Interviewer: The target is a DUF1573 domain-containing protein from Flavobacteriaceae: MKIILFLCLLPVLIWGQTKDNIDLIELEIKNRKYNFGNVKQDTLISKTFILKNVSKKDIALNMSSTSCICTEAKLNKNKLAPNEEAKLIMKFDTTGKIGESKVYAIIDSNTEQQFYRFLIFGNVIKKE

The starting minibinder is: MLLLFFLLLRKNKGKMSKEAKEILRIFLKRMRRFVEYLKKEISKIKDKKKRKKAEKKLEEIQRIYFTPIYEFFPPEDEEN

Computed backbone of the complex, before any changes:
Amino acid sequence: MKIILFLCLLPVLIWGQTKDNIDLIELEIKNRKYNFGNVKQDTLISKTFILKNVSKKDIALNMSSTSCICTEAKLNKNKLAPNEEAKLIMKFDTTGKIGESKVYAIIDSNTEQQFYRFLIFGNVIKKE
Amino acid sequence: MLLLFFLLLRKNKGKMSKEAKEILRIFLKRMRRFVEYLKKEISKIKDKKKRKKAEKKLEEIQRIYFTPIYEFFPPEDEEN
């Protein structure tokens, strides 16, 4: 009887463990948002995001688009072997901006998620 | 049209289908090329005042017509 009870509990434990395979991460990104706080107009905001290939296969990355011509987004490389990192350098030109500002960039990839969105946001203060 | 298609996919979901991702990829690529083309033509304007005015108009077009795509991006991308 003790062995039968143990065997009944084992499937429940295995079932719970299979949950770990649902959300496999191929590209590890610790931050996709940057709050630059309060800055004066005509400040150039620059933020670098790190993208790491945590899969066993090569990852391809490409710039897809930015939400504004006031935003530049550039990848330092387009191919990542396993455990390699890429840098996305996002720049936001605050010239002619006042108040709350948000700018986006989208990266295209060969991962299952495929698209990755990055956000820079904050408040632009009028220049005296 | 493509923006409405994207919004309808979000309504029906969780995750984007493979076909929907391909449509979005094509749209984002065409949108980027259109903006790059206009930016190039604007840079040819010799009058600095006119060039800056055209740049602001392009930024406004992006803000009004293109921003919803970035803000309504699929839920999968809203996590780290």
């Amino acid at each position: 009887m003790k062995i039968i009870l143990f065997l009944c509990l084992l499937p429940v434990l295995i079932w719970g463990q299979t949950k770990d395979n649902i959300d496999l991460i191929e590209l590890e990104i610790k931050n996709r948002k940057y709050n630059f706080g309060n800055v004066k107009q005509d400040t150039l905001i620059s933020k670098t995001f790190i993208l790491k290939n945590v899969s066993k296969k090569d990852i391809a990355l490409n710039m897809s688009s930015t939400s504004c011509i006031c935003t530049e987004a550039k990848l330092n490389k387009n191919k990542l072997a396993p455990n390699e990192e890429a840098k996305l350098i996002m720049k936001f030109d605050t010239t002619g901006k006042i108040g709350e500002s948000k700018v986006y960039a989208i990266i295209d990839s060969n991962t299952e998620q495929q698209f990755y969105r990055f956000l820079i946001f904050g408040n632009v203060i009028k220049k005296e | 049209m493509l923006l409405l298609f994207f919004l309808l996919l979000r309504k029906n979901k969780g995750k984007m289908s493979k076909e929907a991702k391909e449509i979005l990829r094509i749209f984002l690529k065409r949108m980027r090329r259109f903006v790059e083309y206009l930016k190039k033509e604007i840079s040819k304007i010799k009058d600095k005042k006119k060039r800056k005015k055209a740049e602001k108009k392009l930024e406004e077009i992006q803000r009004i017509y293109f921003t919803p795509i970035y803000e309504f991006f699929p839920p999968e991308d809203e996590e780290n």

Designer: All structures and binding effects here are computed, not measured.

Interviewer: The first step is Lys21Glu/Leu28Asn/Glu59Lys/Glu79Phe. Binder Lys21 and Leu28 touch target Phe115, Glu59 pairs with target Lys97, and Glu79 has no steady partner. What's the predicted effect?

Designer: Negative, strongly. No reliable bound arrangement emerges. Lysine facing target Lys97 may be repelled, but no swap is isolated.

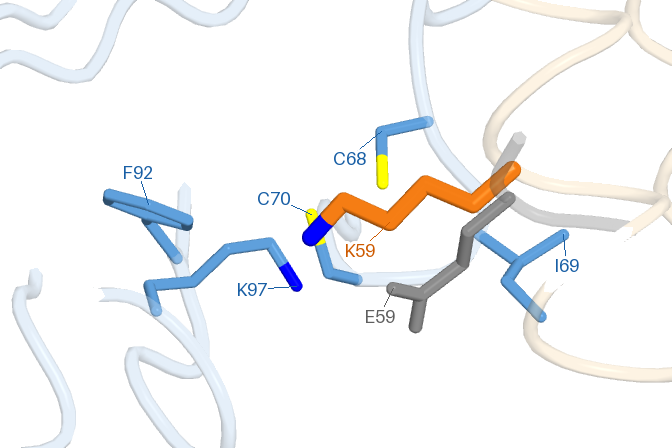
Glu59Lys overlaid on the parent's pose near target Ile69 and Lys97, with the old side chain gray, the new orange and target residues blue. These views use one predicted model apiece and draw its polar contacts as dashes; the description keeps to bonds found in a majority of the models.

Interviewer: Binder Phe66, in helix 3, has no lasting target contact. Is Phe66Ile favourable or unfavourable?

Designer: Very unfavourable in the prediction, with no dependable placement. Contacts don't explain it; perhaps the ring supports the binder's fold.

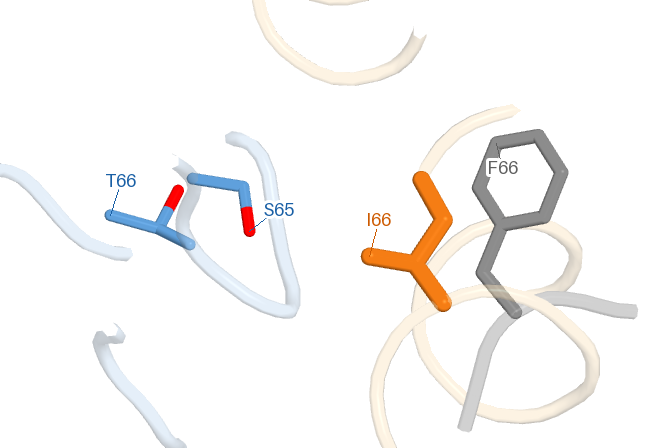
Phe66Ile overlaid on the parent's pose near target Ser65 and Thr66.

Interviewer: Binder Lys39 lacks steady contact, Glu55 and Glu76 graze the target, and Tyr70 hydrogen-bonds to target Ser65 and Thr66. With Lys39Gln/Glu55Lys/Tyr70Leu/Glu76Gln, does the binder hold on differently?

Designer: Yes, it is predicted to hold better, and this becomes the parent sequence. The binder shifts: Gln39 and Lys55 meet target Ile69, Leu70 rests against target Ser67, and Glu71 gains a salt bridge to target Lys102. Better packing around Ile69 may help, though no swap earns individual credit.

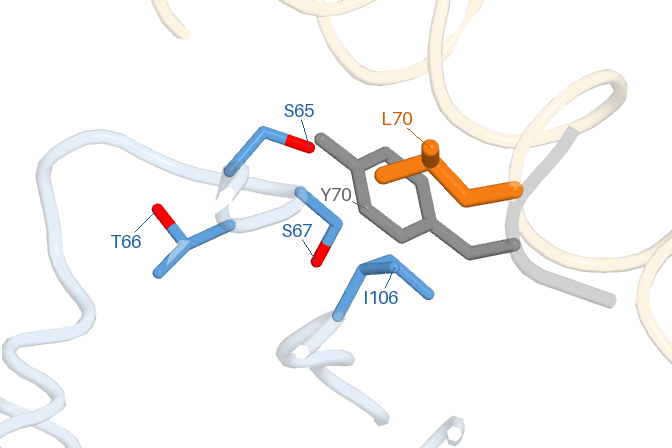
Tyr70Leu beside target Ser65, Thr66, Ser67 and Ile106.

Interviewer: Binder Phe5 and Leu9 lack steady partners, Glu59 contacts target Cys68, Ile69 and Lys97, and Glu78 brushes target Arg32. Does Phe5Glu/Leu9Phe/Glu59Ala/Glu78Tyr hold more tightly?

Designer: Seemingly not; its modelled grip loosens greatly. Tyr78 lies against target Arg32, but Ala59 loses the packing and salt bridge, one plausible cause.

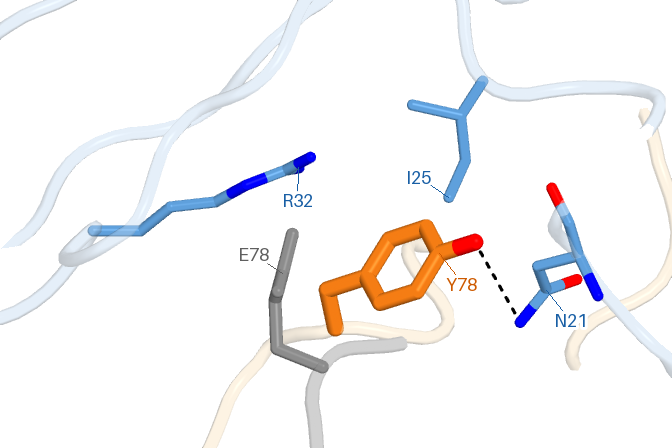
Glu78Tyr near target Ile25 and Arg32.

Interviewer: Glu79, in the binder's tail, has no regular partner. What's the likely effect of Glu79Asp?

Designer: Likely no real change in predicted binding. Asp79 only skims target Arg32 and Lys33, probably too lightly to matter.

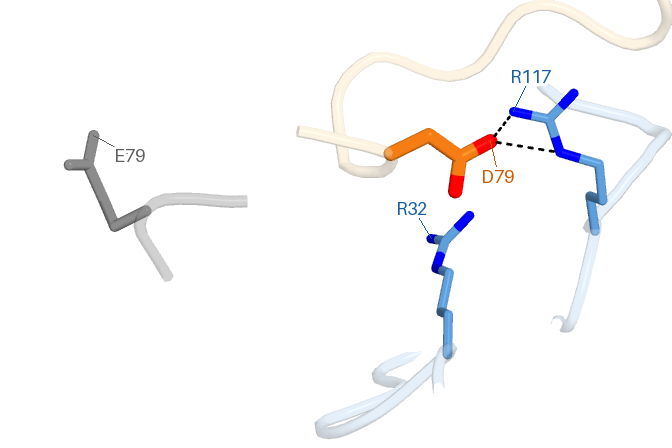
Glu79Asp near target Arg32 and Arg117.

Interviewer: Binder Glu59 reaches from helix 3 to target Lys97. If Glu59Asn were the only difference, would binding remain the same?

Designer: No, predicted binding drops sharply, leaving no trustworthy pose. Asparagine is shorter and neutral, suggesting that charge, reach or both matter here.

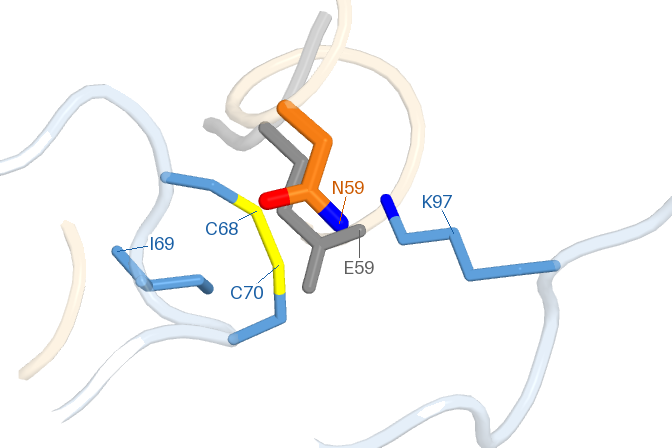
Glu59Asn beside target Cys68, Ile69 and Lys97.

Interviewer: Binder Phe73 nestles against target Ile106, Phe115 and Arg117, while Leu4, Pro74 and Asp77 make glancing contacts. How does Leu4Ile/Phe73Leu/Pro74Glu/Asp77Val affect computed binding?

Designer: Negatively, by a lot. Glu74 meets target Arg117, but Leu73 keeps only target Ile106. Losing the broad aromatic ring may contribute.

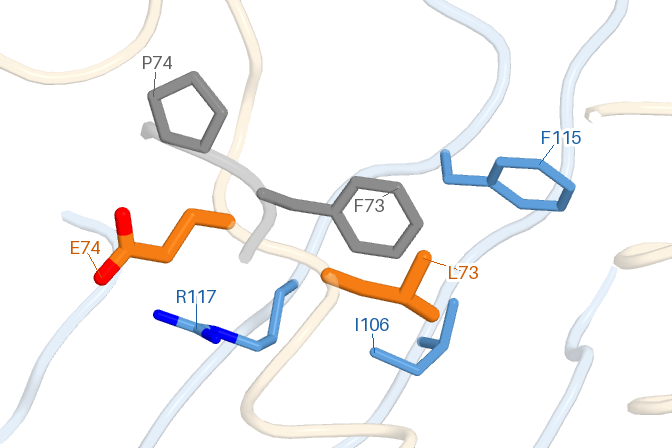
Phe73Leu/Pro74Glu beside target Ile106, Phe115 and Arg117.

Interviewer: Binder Glu19, in helix 2, makes no consistent contact. Is Glu19Lys favourable or unfavourable?

Designer: Neither; the prediction looks neutral. Lys19 also finds no partner, which probably makes the charge reversal tolerable.

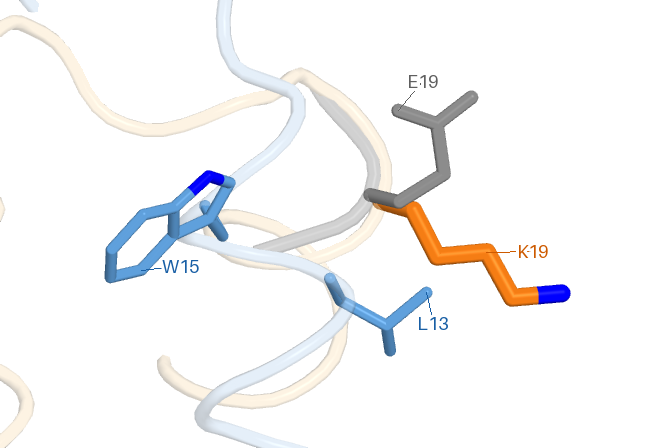
Glu19Lys with target Leu13 and Trp15.

Interviewer: Binder Pro74 grazes target Gln113 and Arg117. With Pro74Glu alone, does the binder hold on differently?

Designer: Yes, it is predicted to lose hold, although Glu74 leans on target Arg117. Proline's rigidity may help shape this loop. The loss is smaller than in the combined step, so the accompanying swaps probably hurt too.

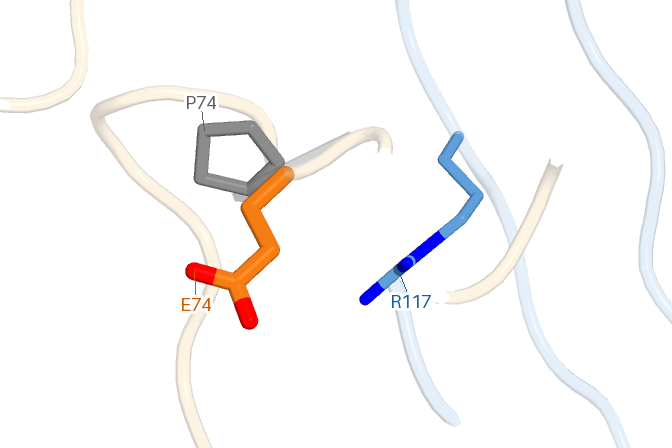
Pro74Glu beside target Arg117.

Interviewer: Binder Pro75 brushes target Arg32 and Gln113. Does Pro75Tyr hold more tightly?

Designer: Seemingly not; its modelled grip stays similar. Tyr75 hydrogen-bonds to target Gln113's backbone, but binder Glu71 loses its salt bridge and Phe73 a backbone hydrogen bond. These changes may cancel.

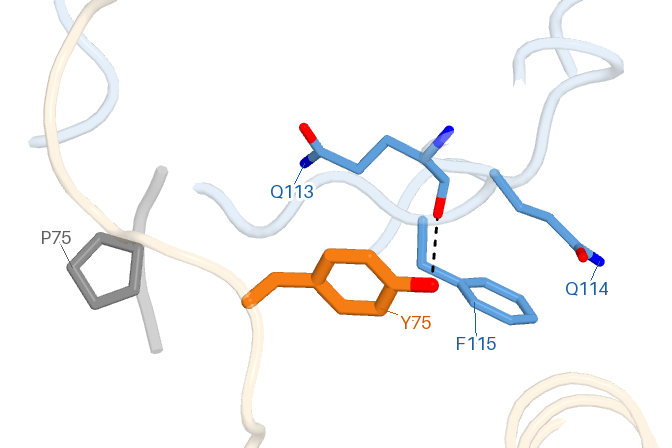
Pro75Tyr near target Gln113, Gln114 and Phe115.

Interviewer: Binder Glu78 only just reaches target Arg32. What's the likely effect of Glu78Trp?

Designer: Likely no real change in computed binding. Trp78 settles against target Arg117, while binder Phe73 loses its backbone hydrogen bond there, possibly an even trade.

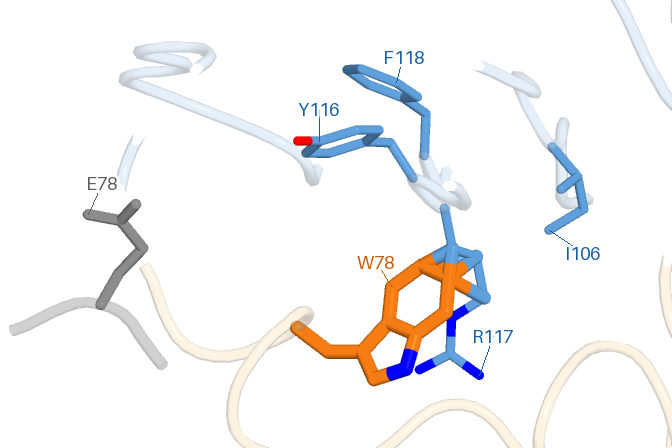
Glu78Trp near target Tyr116, Arg117 and Phe118.

Interviewer: Binder Leu2 lacks steady contact, Arg25 and Gln76 skim the target, and Thr67 rests on target Tyr104. With only Leu2Phe/Arg25Ala/Thr67Ser/Gln76Arg changed, would binding remain the same?

Designer: No, it is expected to decrease, despite new salt bridges from Arg76 to target Asp23 and Glu78 to target Arg117. Binder Ser67, lacking threonine's methyl, scarcely reaches target Tyr104. That may contribute, but the swaps aren't separated.

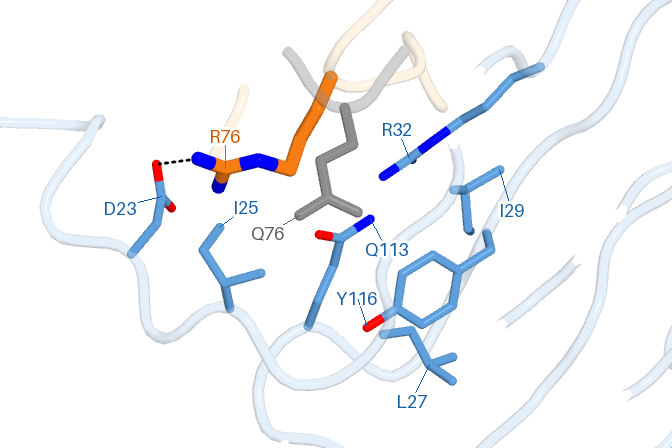
Gln76Arg near target Asp23, Arg32 and Gln113.

Interviewer: Binder Glu71 pairs with target Lys102 and hydrogen-bonds to target Tyr104 and Arg117. What's the predicted effect of Glu71Ile?

Designer: Negative, heavily so, with no convincing complex. Isoleucine offers neither charge nor side-chain hydrogen bonds, which this site appears to need.

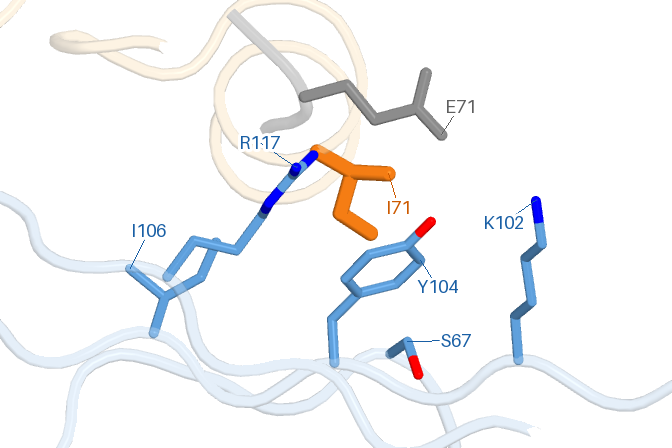
Glu71Ile beside target Lys102, Tyr104 and Arg117.

Interviewer: The binder's own Arg32, in helix 2, hydrogen-bonds to target Ser64's backbone. Is Arg32Asn favourable or unfavourable?

Designer: Favourable in the prediction, so it joins the parent sequence. Asn32 keeps that bond and adds one to target Ser65; a compact amide seems to suit this polar strand. The binder also shifts, with Pro74 taking over from Phe73 against target Phe115 and in a backbone hydrogen bond to target Arg117.

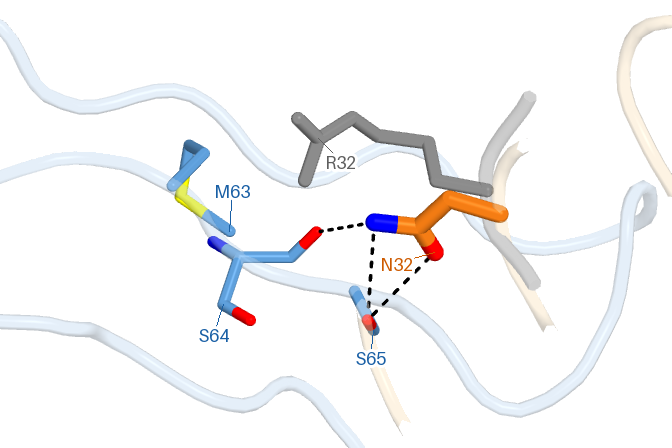
Arg32Asn beside target Met63, Ser64 and Ser65.

Interviewer: In this parent sequence, Glu59 still contacts target Cys68, Ile69 and Lys97. Does Glu59Asn change the binder's hold here?

Designer: Yes, its predicted hold weakens, though less drastically than before. Asn59 retains only target Ile69, again suggesting that the salt bridge and longer side chain matter.

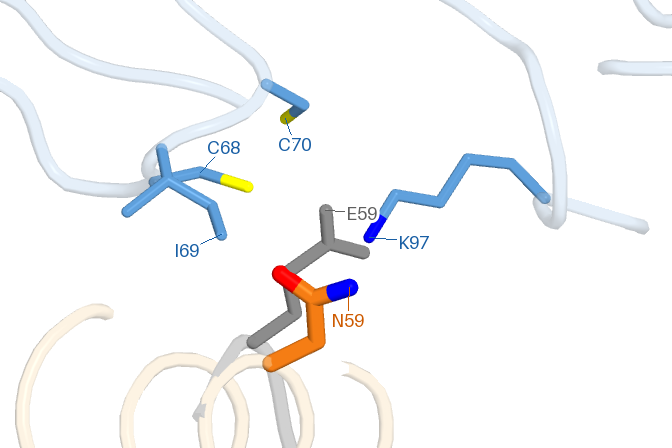
Glu59Asn near target Cys68, Ile69 and Lys97.

Interviewer: Binder Glu79 still has no steady partner. Does Glu79Asp tighten this parent's grip?

Designer: Seemingly not; the computed grip stays similar. Asp79 merely grazes target Lys33, so it probably remains peripheral.

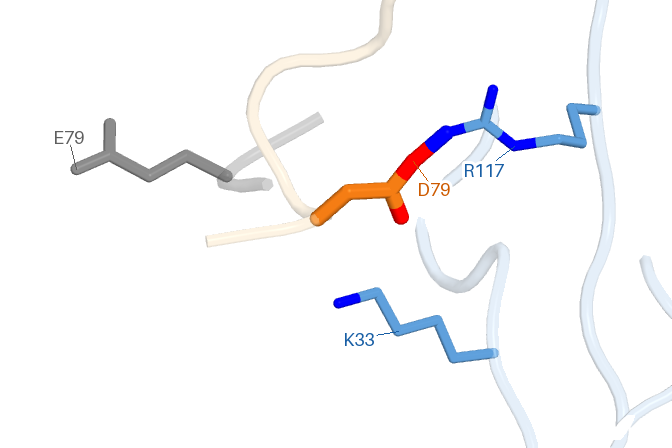
Glu79Asp near target Lys33 and Arg117.

Interviewer: Which design comes out best overall?

Designer: The one carrying Arg32Asn/Lys39Gln/Glu55Lys/Tyr70Leu/Glu76Gln, with a confidently modelled interface and far better predicted binding than the start: MLLLFFLLLRKNKGKMSKEAKEILRIFLKRMNRFVEYLQKEISKIKDKKKRKKAKKKLEEIQRIYFTPILEFFPPQDEEN

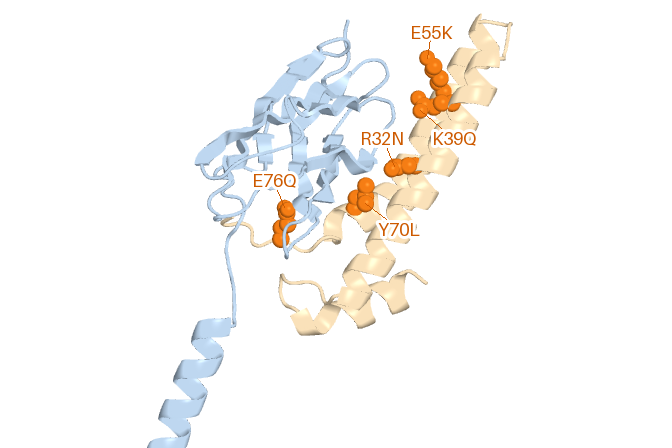
The final complex, with the target pale blue, the binder pale orange and side chains that differ from the start as orange spheres.

Interviewer: What does this target want from a binder?

Designer: The predictions favour glutamates at binder positions 59 and 71, facing target Lys97 and Lys102, and a short amide at 32 for target Ser64 and Ser65. They also favour keeping binder Phe66 and Pro74, possibly for shape.

Packing surrounds these anchors. Binder Leu24 and Leu28 cover target Phe115; Gln39, Leu58 and Gln62 gather around target Ile69; and Thr67 and Leu70 meet target Tyr104, though none of these is varied alone.

The predictions argue against removing either anchoring glutamate, and show no gain from single swaps at binder positions 75, 78 or 79, even when a new aromatic ring adds contact.